The target is 3-oxoacyl-[acyl-carrier-protein] reductase, an enzyme of fatty acid synthesis, and the binder is a nanobody.

Target sequence: MAPRLLNKICLITGTGGSMGRAAALKFAQEGAKIVGCDINTVADAATIEAVRELGGEMISISPCDLTKRESCEQLVNLAIKTYGRIDVLYNNAGMAHMSWLDEGKDDDWYKTIDQELSLVYLLTRVAWPHLKESGAASIINVGSANGWIAIRSVPGIAHTAAKAGVISMTRQLAMEGRAHGIRANSISPGLIQTLQTEALLESPEWSSNMMQKIMIGRIGQPEEIAAVASFLASDESSYITAADIRVDGGMTAW

Starting nanobody: QVQLQESGGGLVQAGGSLRLSCAASGTVNILDVWGWYRQAPGKQREWVAGILNNGMRIYADFVKGRFTISRDNAKNTVFLQMNSLKPEDTAVYYCNRKLAGKPPSENPWGKGTQVTVSS

Modelled complex:
């Protein structure tokens, strides 16, 4: 079978993190040409090397703070200068600032809105003319289980609002892009193995409580998210738009 | 190369308080994760508390309500406020930083600080 993303120009944000790295590797295995970014230069360089070890092609900007319009412009300009087009936009980058409502600072709210919601808007807006020119572009945004439910042990008031906003904004992007062949979808991950969640799993009680919430009974892997992202980037998902695909082991359904 | 230095240990009577600090030097990343661990004589090292890059704090059951982890990102420092100390809390306390983008074998450990709680 032909690689599903052959010669697609794929802009992936957050390529220094576990989910972004898994996406970069999966997309490269599927024949994509990857333009990445991350705030962590060391981690992003490791992703570039891993993609190249597979025989894939990746360029990237790091450090890159997508809450700044100028950074969004630099990233899009790199993709256009190098490849002349953008076919897939995977808005994977994000960082929450977690605090209980009665213990946090307003700054935690504003930073989370900027770093989980506003950056998606900004980069998508800057990329929009090029997504239209693709004729068949795919936008993939990252929601969260916390966009659907509150999780007892997670102090995520801003995170919940931001991720619900991403899910809702994705429907709007699909509507506005329809005349230009643009599809827009979101993925809502559950508990996925990352540096952060590995730290949470050091607590036996936290682990036990979370495992009971997950119907499948285990933590998910970054590669399991990357597989869905690759499908949504590919033409195999041609009839899917304005959808949110929950990849959460069933945790949000009960 | 990240190096960690703990401070603030000492001798305290049961019911007392101590505040441990751990400062990182070298190139650090906002995505890194802090942890506190302890090791009593003759026992395996055990996890005490962690603070994630997003500020979420987690604690071992045996310290809940007594210990508080916090950090100062500008100074690359993590803290452990230890209240209502018990003789069972006597141990060498270590900080650890999980480095984003690096294998676990490269995660630095501090040299440890002794906490002794007398009855």

The site takes in the target's loops at I39–N40 and M95–M98 and a mostly helical stretch from L195 to W206. Numbering runs sequentially along each chain, not by an antibody scheme. All structures and outcomes here are computed, and none has been tested at the bench. Mutations are always in the nanobody, and each mutant is built on and compared with the best design so far, the incumbent.

First is N29Y/G101Q. In CDR1, N29 hydrogen-bonds to and packs against the target's N40, while G101 in CDR3 grazes R21, A43 and A46. In this model, the pair leaves the binder no better or worse at binding, so the starting design stays. Y29 only brushes N40, and Q101 rests against V42. Perhaps the loss and the gain cancel.

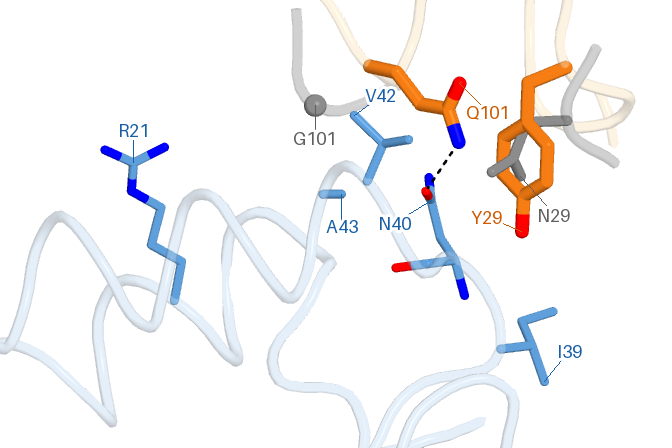
G101Q and N29Y near target R21, I39, N40, V42 and A43, with old side chains gray, new ones orange and target residues blue. In every panel, a dashed line is a polar contact in that particular model; a bond that most other predictions lack is treated as absent in the text.

N29D/P104K changes the same N40 partner, along with a CDR3 proline that has no steady target contact. In silico, this looks like an upgrade, and it becomes the incumbent. D29, similar in shape to asparagine, keeps the hydrogen bond and packing, and K104 forms a salt bridge with the target's E198. Adding a charge pair while preserving the N40 contact plausibly explains the gain.

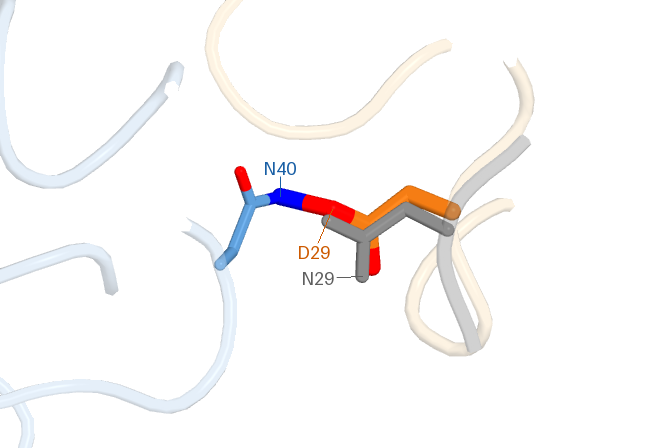
N29D beside target N40.

M56W/Y59F moves to CDR2, where M56 lies against the target's V154, P155, L200 and W206, and Y59 just reaches S203. The pair is predicted to be binding-neutral and is not kept. W56 holds the same patch and adds M98, while F59 makes no steady contact. Nearby packing shifts both ways, so extra bulk seems to buy little.

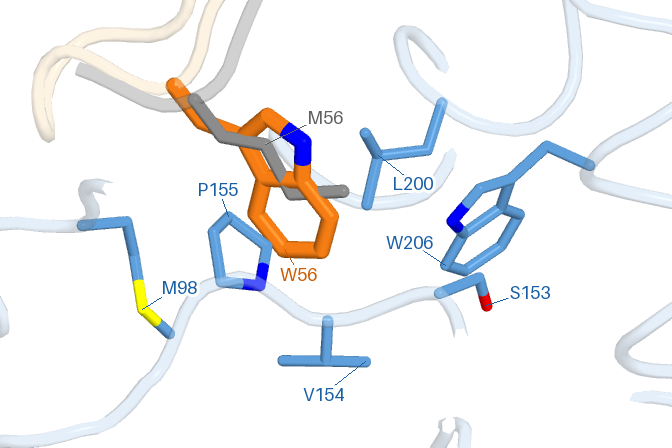
M56W with target M98, S153, V154, P155, L200 and W206.

V33S/K102Y replaces a CDR1 valine packed against the target's L195 and Q196, and a CDR3 lysine that skims V42. With both applied, binding is expected to drop sharply, so the incumbent stays. Y102 packs against V42, but S33 loses its hold, and the backbone hydrogen bonds from binder L31 and N53 to Q196 disappear. Valine may be a hydrophobic support that small, polar serine cannot replace.

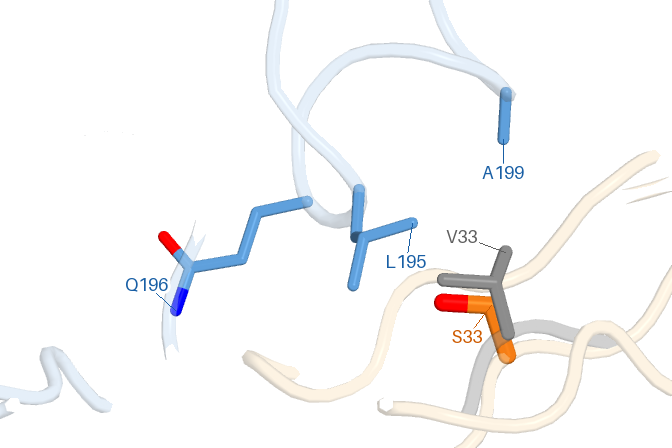
V33S with target L195, Q196 and A199.

In L31D/Y59L, the outgoing CDR1 leucine bonds to the target's Q196 through its backbone, and Y59 is again marginal at S203. Following these mutations, predicted binding is enhanced, and both carry forward. D31 keeps the backbone bond, L59 has no steady contact, and neighboring I58 now packs against the target's S203 and W206. That packing also appeared with the neutral M56W/Y59F, so the contacts don't really explain the gain.

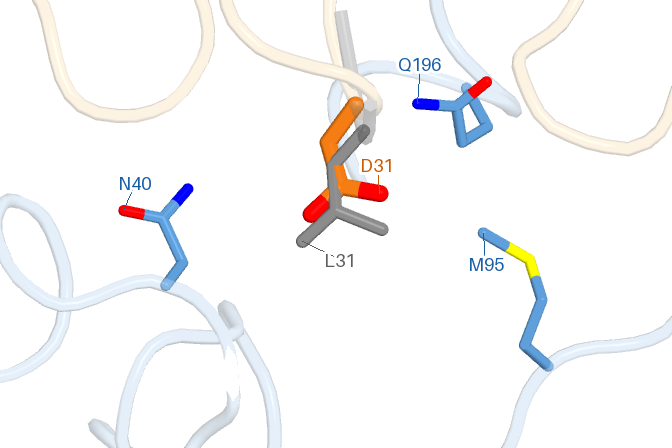
L31D with target N40, M95 and Q196.

N53T/L59W alters CDR2's N53, which packs against the target's M95 and Q196 and makes a backbone bond to the latter, plus the noncontacting L59. The model has this mutant binding worse, and it is dropped. T53 adds a hydrogen bond to Q196 but no longer packs against it, and W59 only grazes S203. The lost packing may matter, though the contacts give no clear cause.

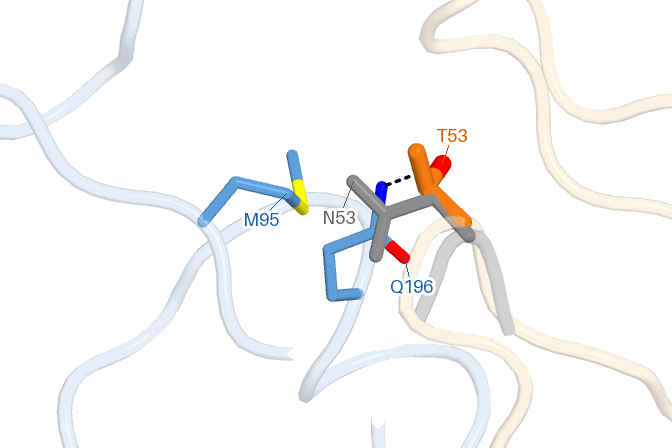
N53T with target M95 and Q196.

Next is I30M/M56D. I30 in CDR1 has no steady contact, and M56 now sits on the target's V154, P155 and L200. Computationally it is an upgrade, and it takes over as incumbent. M30 packs against I39 and N40. D56 leaves the hydrophobic patch for H97 and M98, hydrogen-bonding to the M98 backbone. Binder N54 shifts from M98 to M95 and the A96 backbone, and D31 bonds to N40. The flexible methionine and short carboxylate likely tighten the grip on both target loops, though their shares can't be separated.

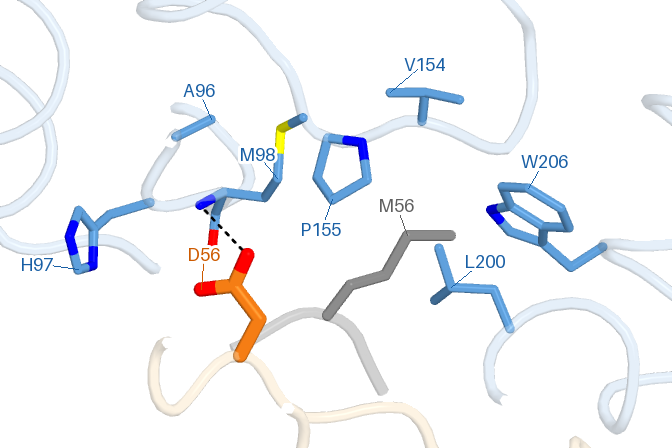
M56D with target A96, H97, M98, V154, P155, L200 and W206.

D56M/K98R reverts the aspartate at the target's H97 and M98, and changes the binder's K98 in CDR3, which packs against L195 and A199 and salt-bridges E202. This is predicted to hinder binding badly, so neither is kept. R98 makes the same contacts as lysine, but M56 returns to its old patch, N54 loses M95 and A96, and binder D31 sits near the like-charged target D38. Losing the loop bonds is a likely cost, although arginine's bulk may contribute.

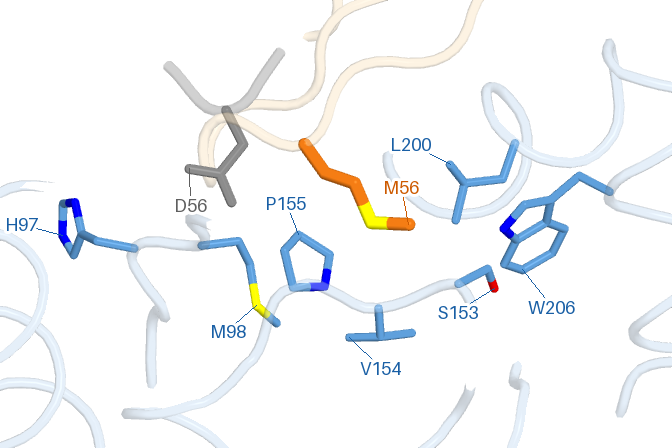
D56M with target H97, M98, S153, V154, P155, L200 and W206.

L52G/A100F swaps out a CDR2 leucine resting on the target's L200 and a CDR3 alanine at the fringe of L195. Binding is expected to fall steeply, and the incumbent stands. The model can't place this mutant reliably, so there are no contacts to read. Glycine could leave a cavity, or phenylalanine could crowd the helix.

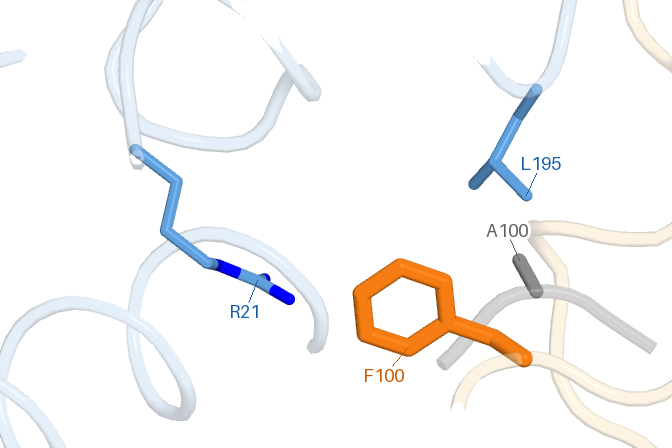
A100F with target R21 and L195.

D56Y/L99A again replaces the aspartate bonded to the target's M98 backbone, along with a CDR3 leucine that grazes L195. Predicted binding is reduced, and the mutant is set aside. Y56 packs against M98, P155 and L200 without that bond, A99 stays marginal, and binder K98 loses A199. Aromatic packing seems a poor substitute for the polar link, though L99A may share the blame.

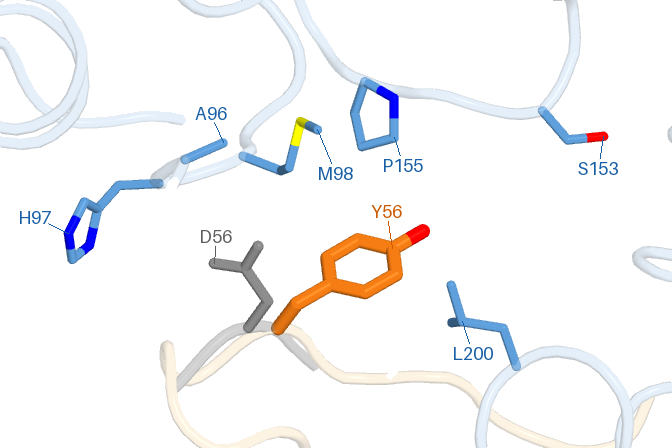
D56Y with target A96, H97, M98, S153, P155 and L200.

M30I/V33F changes the methionine on the target's I39 and N40 and the valine now seated on L195 and A199. In this model, the binder ends up far worse at binding, so nothing carries forward. No trustworthy pose emerges. A phenyl ring may be too large for the valine's space against the helix.

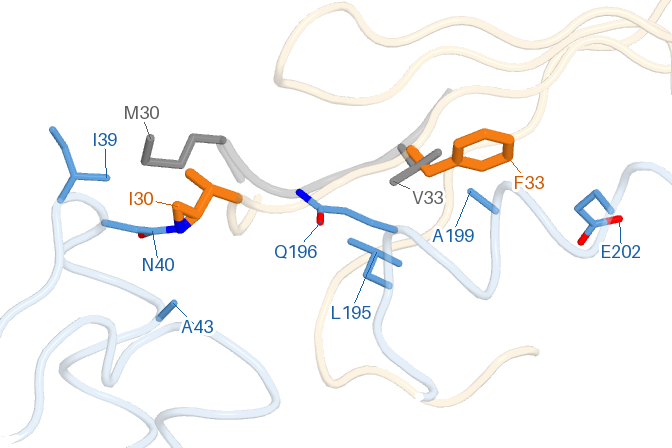
V33F and M30I with target I39, N40, A43, L195, Q196, A199 and E202.

L99K/K104L involves peripheral CDR3 residues: L99 skims the target's L195, and K104 by now only brushes E198. In silico, this is a major downgrade and is discarded. The docking is again uncertain, and such light contacts don't explain it. The mutations might disturb the shape of CDR3.

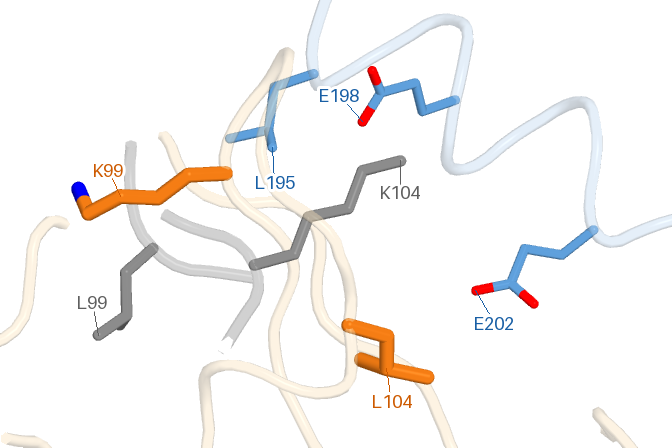
K104L and L99K, laid onto the incumbent's pose, with target L195, E198 and E202.

V33Y/D56N replaces the valine on the target's L195 and A199 and the aspartate at H97 and M98. The pair is predicted to hinder binding severely, so the incumbent holds. There is no dependable pose. Since asparagine resembles aspartate and V33F fared similarly, tyrosine's bulk is the likelier cause, but the lost charge could count too.

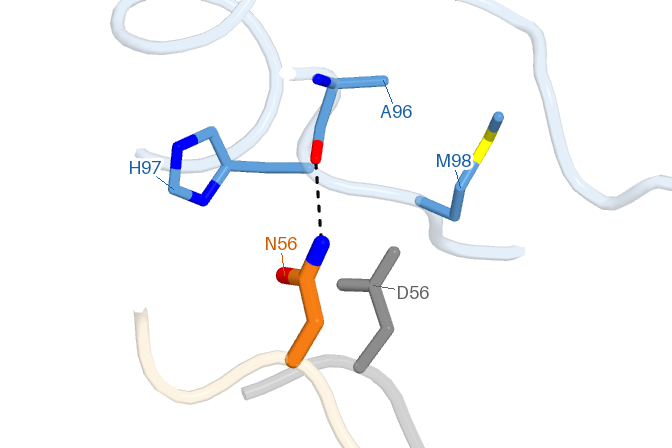
D56N with target A96, H97 and M98.

M30I/K104P restores two starting residues, replacing the methionine on the target's I39 and N40 and the lysine near E198. Binding is expected to go down, and the mutant is not kept. I30 retains N40 but loses I39, and P104 has no steady contact. Methionine's reach may be what is missed. Because this decline is milder than with M30I/V33F, it also points to V33F as the larger problem there.

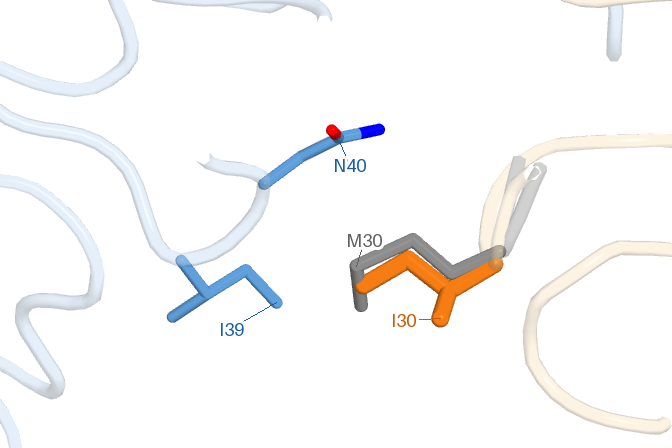
M30I with target I39 and N40.

The overall best is the I30M/M56D mutant, which carries N29D/I30M/L31D/M56D/Y59L/P104K relative to the start. It has a confidently modelled interface and is predicted to bind far better than the starting nanobody.

Final sequence: QVQLQESGGGLVQAGGSLRLSCAASGTVDMDDVWGWYRQAPGKQREWVAGILNNGDRILADFVKGRFTISRDNAKNTVFLQMNSLKPEDTAVYYCNRKLAGKPKSENPWGKGTQVTVSS

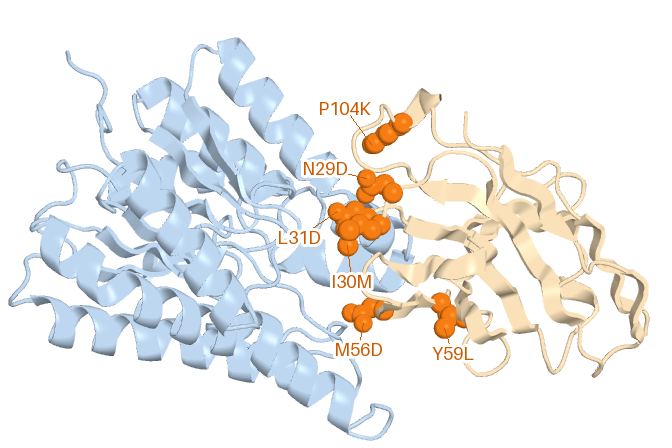
The final complex, with the target pale blue, the binder pale orange and side chains that differ from the start as orange spheres.

So what does this target want? Mutations came in pairs, so single-position preferences are inferences. At the target's I39 and N40, the predictions favor short hydrogen-bond acceptors at binder positions 29 and 31, with a flexible hydrophobe at 30. At the M95–M98 loop, they favor small polar side chains that bond to its backbone, namely N54 and D56.

Against the L195–W206 stretch, the favored design uses aliphatic V33, L52 and I58, with D31 and N53 bonding to Q196 through their backbones. K98 pairs with the target's E202, backed by framework Y37 and W47, which were never varied. A lysine at 104 near E198 may help too.

The predictions argue against serine or aromatics at 33, trading D56 for hydrophobic bulk, and drastic swaps around 52, 99 and 100. Extra contacts alone do not reliably improve predicted binding.